Target, an HPt domain-containing protein from an unclassified Mortierella (possibly one domain of it): MDDEDEFSKNLVHNYFEQAQSAFDDMDAAMSSSDLAALSRLGHFLKGSSAQLGVLKVKASCEKLQYYGQGKDAQGQHSHISNEEAEKQIRILLVQMRREYDEAESYLRDFYREESPLSQE

Starting binder, a nanobody (VHH) of 119 residues: QVQLVESGGGLVQAGGSLRLSCAASGSISKILLMGWYRQAPGKQRELVAAITGSDGTKYADSVKGRFTISRDNAKNTVYLQMNSLKPGDTAVYYCNLLLVRGYEQLDYWGQGTQVTVSS

Structure prediction before any mutation:
């Protein structure tokens, strides 16, 4: 493994830490109906995912950002109710977690690593 | 706020060495990257070297084997050891710091330090 592989691996590990924190905080924000927090979390994870080419998570985070702003999935102003936004976000978070788990598995396999949660 | 202060630039003969330092002060959160960029007259700013918060490094092809980036975690300082300097290394060198604070990435730049390599 050369130095540039270690550089990339460090960025990926930071992404894993940041993504886990973001998902935990998304769950907390859902419990408190904090749509603004959900939009900020979507914006953050969208950028982090784009940096690493994790395109499915990026796309889902963009929708989360829009729903948290009261927009539709395409980012158009739609004046959807907070209740409808929360419903859509709840569905979306299930999909985002699956997409993220797939990406994490791929990246760990690429670097020949196990998930931190499975390592003892 | 964060401030970056570069030092160590100057005039040196080809083949010589310089060591650049960049000290970060202020509200320092999690460091994602620290690095050095350079800009010669009439050219775009280019990456020279970067180091992650876990000490992974990356170098431009033109400086590999001659330049070494390192950091001092306790002082929030990044160093660039520049050996075997060539006139083509002449540029203003800028320190860069990429922080993560909450769910934001914050990008800070120093004011630059001149490196001039005479033939």
């Amino acid at each position: 493994m050369d130095d540039e592989d270690e550089f990339s691996k460090n960025l990926v590990h930071n992404y894993f830490e940041q993504a886990q924190s973001a998902f935990d905080d998304m769950d907390a924000a859902m419990s408190s109906s904090d749509l603004a927090a959900l939009s900020r979390l979507g914006h953050f994870l969208k950028g982090s995912s784009a940096q690493l080419g994790v395109l499915k998570v990026k796309a889902s985070c963009e929708k989360l950002q829009y729903y948290g702003q009261g927009k539709d999935a395409q980012g158009q102003h739609s004046h959807i109710s907070n209740e409808e936004a929360e419903k859509q976000i709840r569905i979306l978070l299930v999909q985002m977690r699956r997409e993220y788990d797939e990406a994490e598995s791929y990246l760990r396999d690429f670097y020949r690593e196990e998930s931190p949660l499975s390592q003892e | 706020q964060v401030q970056l202060v570069e030092s160590g630039g100057g005039l040196v003969q080809a083949g010589g060495s310089l060591r650049l330092s960049c000290a970060a002060s202020g509200s320092i959160s999690k460091i994602l990257l620290m690095g050095w960029y350079r800009q010669a007259p009439g050219k775009q700013r280019e990456l020279v070297a970067a180091i992650t918060g876990s000490d992974g490094t990356k170098y431009a092809d033109s400086v590999k084997g001659r330049f070494t980036i390192s950091r001092d975690n306790a002082k929030n300082t990044v160093y660039l050891q520049m050996n075997s300097l060539k006139p083509g290394d002449t540029a203003v060198y800028y320190c860069n710091l990429l922080l993560v604070r909450g769910y934001e990435q914050l990008d800070y730049w120093g004011q630059g330090t001149q490196v001039t390599v005479s033939s």

The site is a helical surface of the target, with nonpolar residues such as Phe7, Leu11, Leu41 and Phe44 set among polar and acidic ones. Initially the binder's CDR1 lies against target Phe7, Leu11, Asn14 and Glu17, CDR2 meets Phe7 and Asn10, and CDR3 reaches Ser21, Ala22, Asp25, Leu41, Phe44 and Gln51. Framework Lys64 forms a salt bridge with target Glu4. Nanobody numbering is sequential along the chain.

Every structure and every verdict on binding here comes from computation, not experiment. Each mutant is compared with the parent, meaning the best design so far.

## Mutant L32N

What does L32N do in CDR1?

Result: It is predicted to destabilize the complex severely. Binder Leu32 packs against target Leu11 and Asn14, whereas the mutant cannot be placed on the target with confidence. Asparagine is close to leucine in size but polar, so it probably makes a poor neighbor for Leu11. The starting design remains the parent.

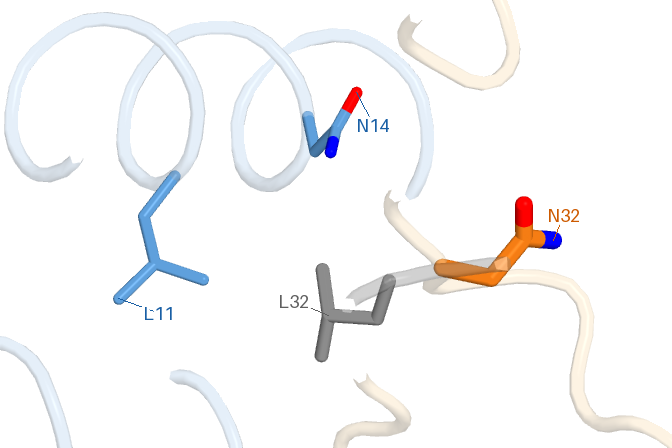
L32N beside target Leu11 and Asn14, with the old side chain gray, the new one orange and target residues blue. The close-ups each come from a single predicted structure, whose polar contacts are dashed; some don't hold up in repeat predictions, and the text doesn't count them.

## Mutant Y103F

How does Y103F fare in CDR3?

Result: Predicted affinity is far lower. Binder Tyr103 rests against target Ser21, Ala22, Asp25, Leu41 and Phe44, and hydrogen bonds to Asp25 and the backbone of Ser21 and Ala22. Phenylalanine keeps the ring and lacks only the hydroxyl, yet no reliable binding arrangement emerges. This suggests that the hydroxyl's hydrogen bonds help hold the ring in place. Tyr103 stays.

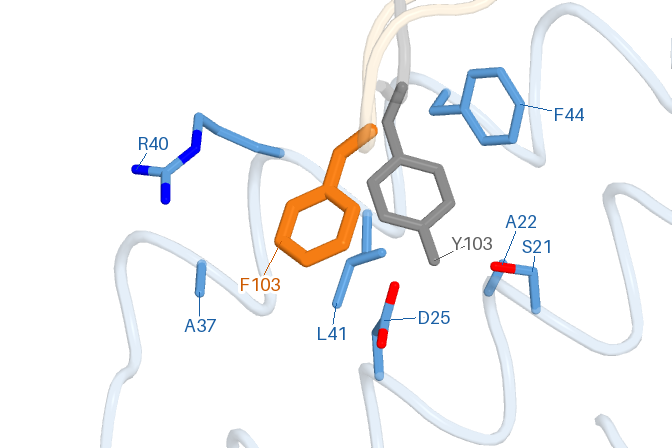
Y103F among target residues including Ser21, Ala22, Asp25, Leu41 and Phe44.

## Mutant V100Q

What follows from V100Q in CDR3?

Result: The substitution is computed to be favorable. Binder Val100 only grazes target Gln18, while the longer Gln100 packs against it. The extra reach, ending in an amide suited to a polar neighbor, may explain the gain, which comes even though binder Leu32 loses its packing with target Leu11. This mutant becomes the parent.

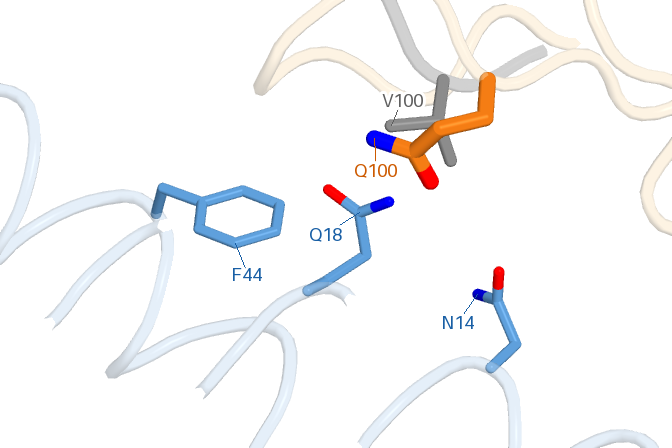
V100Q with target Asn14, Gln18 and Phe44.

## Mutant T52K

What is the effect of T52K in CDR2?

Result: It is predicted to be highly damaging. Binder Thr52 packs against target Phe7 and Asn10 and hydrogen bonds to Asn10. With lysine, the position of the binder becomes uncertain. A long, charged side chain probably cannot fit where the compact threonine supplies both a methyl group and a hydroxyl. Thr52 is kept.

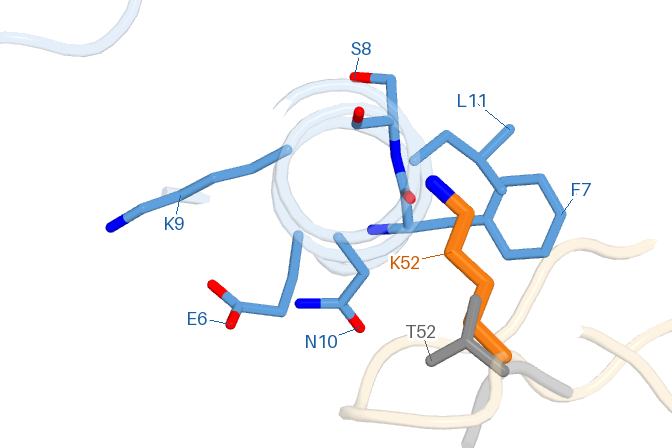
T52K laid onto the parent's pose, near target Phe7, Asn10 and Leu11.

## Mutant L32F

How does the complex respond to L32F in CDR1?

Result: The modelled interaction gets weaker. In this parent, binder Leu32 only brushes target Asn14, and Phe32 packs against both Leu11 and Asn14. The contacts therefore do not explain the loss, though the rigid, bulky ring may be awkward to accommodate. Added contact is not always an advantage, and the parent is unchanged.

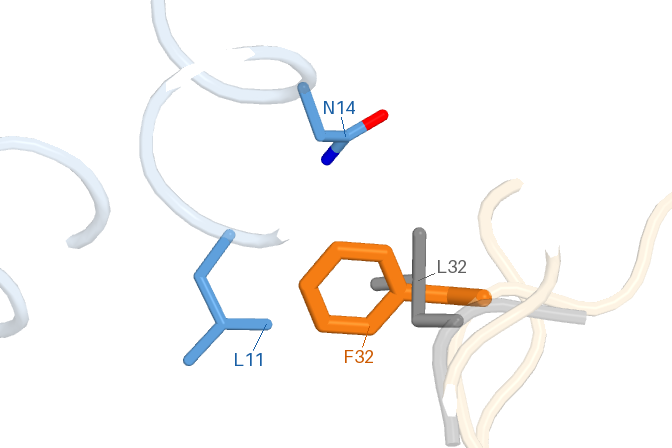
L32F next to target Leu11 and Asn14.

## Mutant L32I

What happens with L32I at the same position?

Result: Predicted affinity is higher. Where binder Leu32 skims target Asn14, Ile32 lightly touches both Leu11 and Asn14. Isoleucine keeps the size and nonpolar character of leucine but branches nearer the backbone. Since the contacts change so little, a better-fitting shape is only a tentative explanation. Ile32 is carried forward.

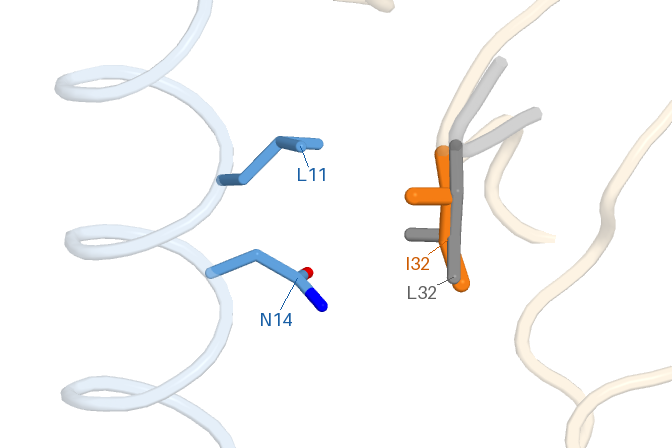
L32I alongside target Leu11 and Asn14.

## Mutant Y59S

What does Y59S change in CDR2?

Result: It is predicted to be tolerated, with about the same outcome as the parent. Binder Tyr59 packs against target Asp2, while the small Ser59 makes only a glancing contact with Glu4. The ring's contact with the start of the target chain apparently contributes little. The parent keeps Tyr59.

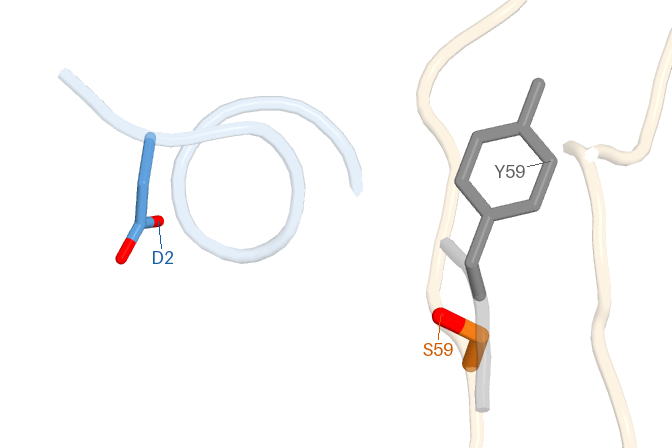
Y59S near target Asp2.

## Mutant D55L, Y59L, Y103H

How do D55L and Y59L in CDR2 fare together with Y103H in CDR3?

Result: The combination is computed to be strongly unfavorable, and it yields no dependable model of the complex. In the parent, binder Asp55 grazes target Asn10, Tyr59 lies against Asp2, and Tyr103 packs and hydrogen bonds around Ser21, Ala22 and Asp25. The shorter histidine is a plausible cause, given the sensitivity seen with Y103F, but the three effects cannot be separated. None of the substitutions is kept.

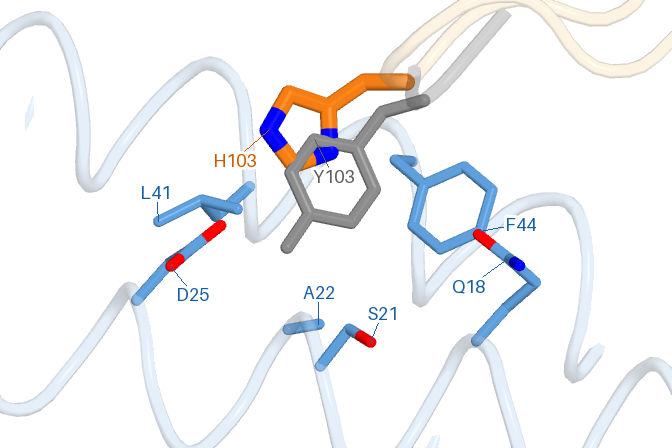
Y103H laid onto the parent's pose, with target Gln18, Ser21, Ala22, Asp25, Leu41 and Phe44.

## Mutant Q100K

What comes of Q100K in CDR3?

Result: The modelled interaction gets much weaker. Binder Gln100 packs against target Gln18, but the lysine mutant has no convincing placement. Length alone evidently does not account for glutamine's advantage over valine. Lysine adds a positive charge and cannot accept a hydrogen bond, either of which may suit this spot poorly. Gln100 remains.

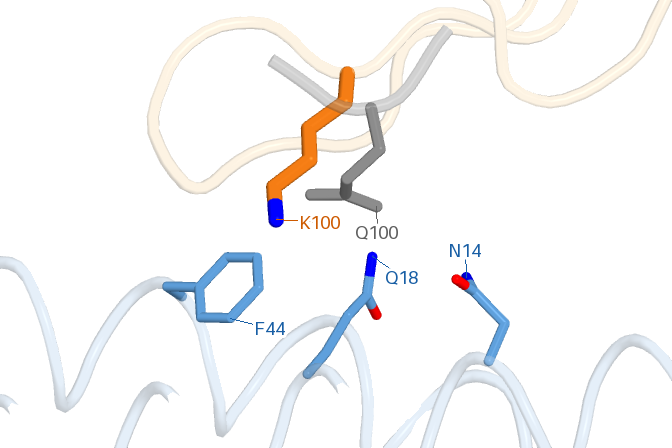
Q100K with target Asn14, Gln18 and Phe44.

## Mutant Q105N

What is the outcome of Q105N in CDR3?

Result: It is predicted to stabilize the complex. In this parent, binder Gln105 has only a faint contact with target Gln51, whereas Asn105 hydrogen bonds to Gln18. Shortening the side chain by one carbon seems to put the amide in a more useful place.

Other contacts shift too. Binder Ile32 now packs against target Asn14, and Thr52 against Leu11. Binder Tyr103 loses its hydrogen bond to the Ala22 backbone, and Asp61 comes near the like-charged target Glu4. The gain may reflect this whole adjustment, and the mutant becomes the parent.

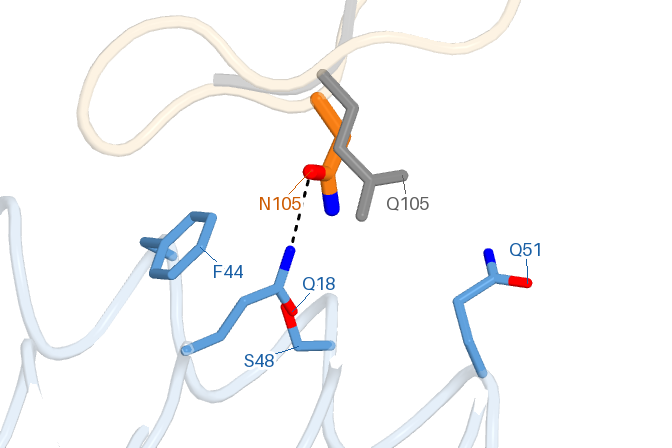
Q105N among target Gln18, Phe44, Ser48 and Gln51.

## Mutant L33V, S54Q, L98Q

What do L33V in CDR1, S54Q in CDR2 and L98Q in CDR3 do together?

Result: The set is predicted to be advantageous. Binder Leu33 only skims target Phe7 and Leu11, while the smaller, branched Val33 packs against Phe7. Gln54 lies against target Asn10, as Ser54 does, and neither leucine nor glutamine at position 98 has a steady target contact.

Elsewhere, binder Asn105 gains a hydrogen bond to target Ser48, and the potentially repulsive approach of binder Asp61 to target Glu4 disappears. Target Asn14 loses its hydrogen bond with binder Lys30 and its packing with Ile32. No single substitution can be credited, and all three pass into the new parent.

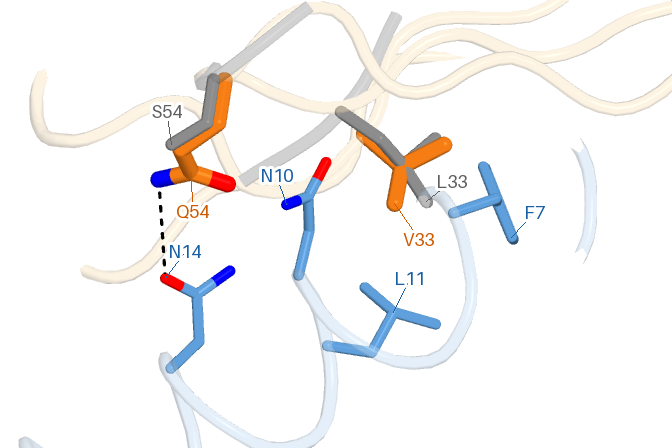
L33V and S54Q with target Phe7, Asn10, Leu11 and Asn14.

## Mutant I32N

How does I32N behave in this background?

Result: It is computed to be unfavorable. Binder Ile32 lightly touches target Leu11, Asn14 and Gln18, while Asn32 has no consistent contact. Neighboring Ile31 starts to pack against target Asn14 and Glu17, but binder Asn105 loses its hydrogen bond to target Ser48. Taken with the earlier mutants, this suggests that position 32 prefers a medium-sized aliphatic side chain, even when its contacts are light. Ile32 stays.

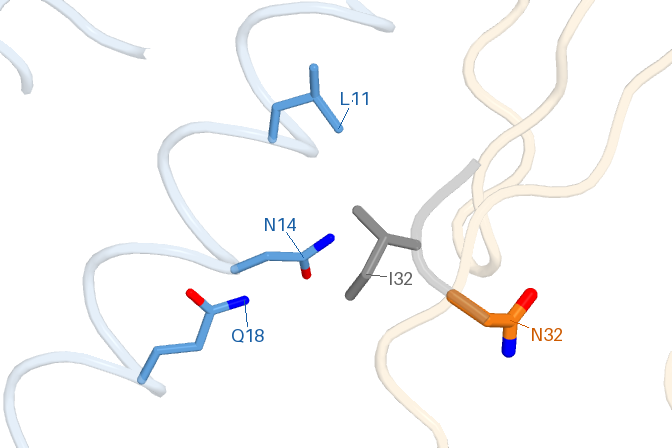
I32N beside target Leu11, Asn14 and Gln18.

## Mutant D55G

What difference does D55G make in CDR2?

Result: Predicted affinity is essentially unchanged. Binder Asp55 and Gly55 each make only marginal contact with target Asn10. Removing the side chain and its charge has little effect, so the aspartate probably does little at the interface. The parent retains Asp55.

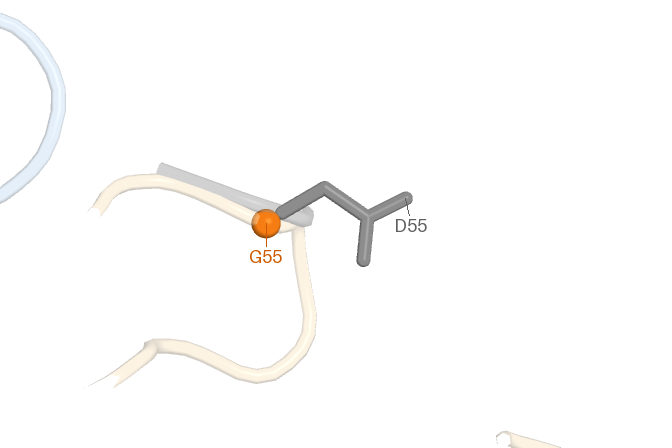
D55G, with no target residue close enough to be drawn.

## Mutant Y103P

What does Y103P do in CDR3?

Result: It is predicted to destabilize the complex. Binder Pro103 still packs against target Leu41 and Phe44, but loses tyrosine's hydrogen bonds to Ser21 and Asp25 and its packing with Ser21, Ala22 and Asp25. Proline appears to satisfy only the nonpolar part of this patch. The penalty is milder than for Y103F, which the contacts do not explain, although the parents differ. Tyr103 is retained.

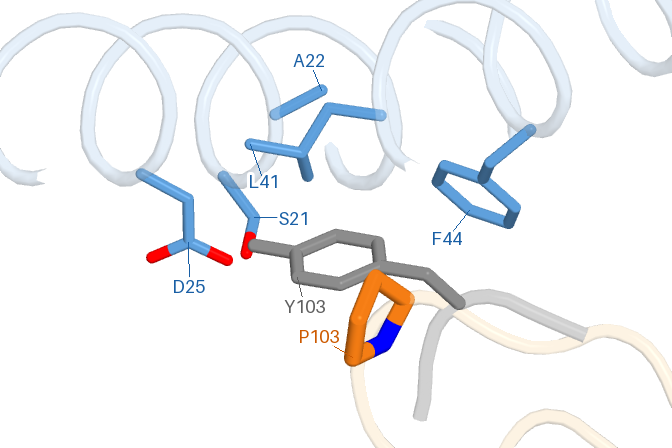
Y103P with target Ser21, Ala22, Asp25, Leu41 and Phe44.

## Mutant T57P

How does T57P affect the design at CDR2?

Result: It is predicted to be severely damaging. Binder Thr57 only brushes target Asp3, Glu4 and Phe7, yet the proline mutant has no trustworthy bound position. Such light contacts hardly explain the loss. Proline restricts the backbone and removes its amide hydrogen, so it may disturb neighboring Gly56, whose backbone hydrogen bonds to target Asn10, or Lys58. The parent stands.

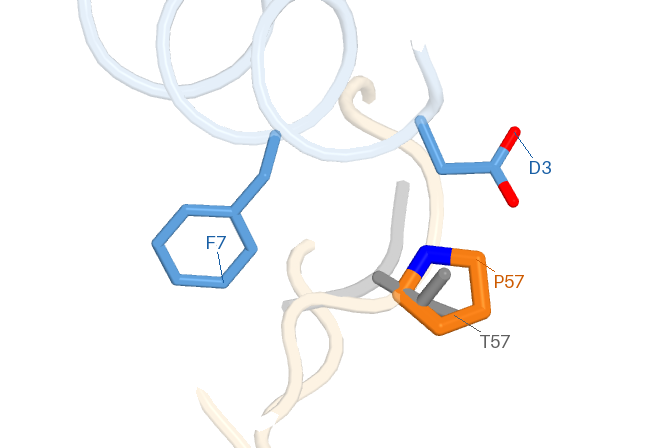
T57P laid onto the parent's pose, near target Asp3 and Phe7.

## Mutant K58T

What happens with K58T in CDR2?

Result: Predicted affinity is much lower. Binder Lys58 packs against target Glu4 and Phe7, and with threonine the modelled binding arrangement becomes unreliable. Lysine's long carbon chain can cover an aromatic ring, and its charge should suit this acidic end of the target. Short, neutral threonine probably does neither job. Lys58 stays.

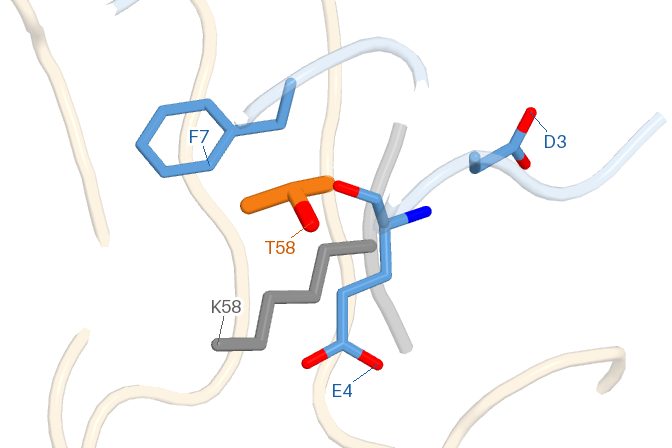
K58T with target Asp3, Glu4 and Phe7.

## The resulting design

The best design overall carries L32I, L33V, S54Q, L98Q, V100Q and Q105N. It is computed to be far more favorable than the starting nanobody, and its interface is predicted with confidence.

Its sequence: QVQLVESGGGLVQAGGSLRLSCAASGSISKIIVMGWYRQAPGKQRELVAAITGQDGTKYADSVKGRFTISRDNAKNTVYLQMNSLKPGDTAVYYCNLQLQRGYENLDYWGQGTQVTVSS

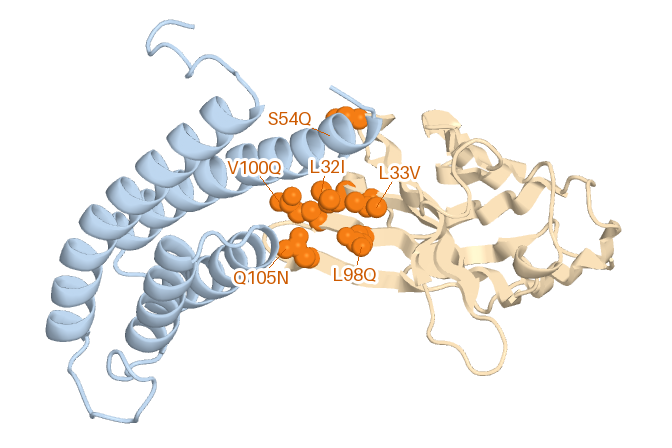
The whole final complex, with the target pale blue, the binder pale orange and side chains that differ from the start as orange spheres.

## What this target wants

Around target Phe7 and Asn10, the predictions favor compact binder residues backed by a long lysine. Val33, Ala50, Thr52 and Lys58 pack against Phe7, while Thr52 and the Gly56 backbone hydrogen bond to Asn10, with Gln54 alongside. Lys30 and Lys64 form salt bridges with target Glu17 and Glu4, though neither was varied. Near target Leu11 and Asn14, isoleucine is the best residue tried at binder position 32.

In CDR3, they favor tyrosine at position 103, whose ring and hydroxyl can serve both target Leu41 and Phe44 and the polar Ser21 and Asp25. Neutral amides suit the nearby positions. Binder Gln100 packs against and hydrogen bonds to target Gln18, and Asn105 rests on Phe44 and hydrogen bonds to Ser48.

The predictions argue against asparagine or phenylalanine at binder position 32, lysine at 52 or 100, proline at 57, threonine at 58, and replacing Tyr103. Positions 55 and 59 look more permissive, each accepting a smaller side chain with little change in predicted affinity.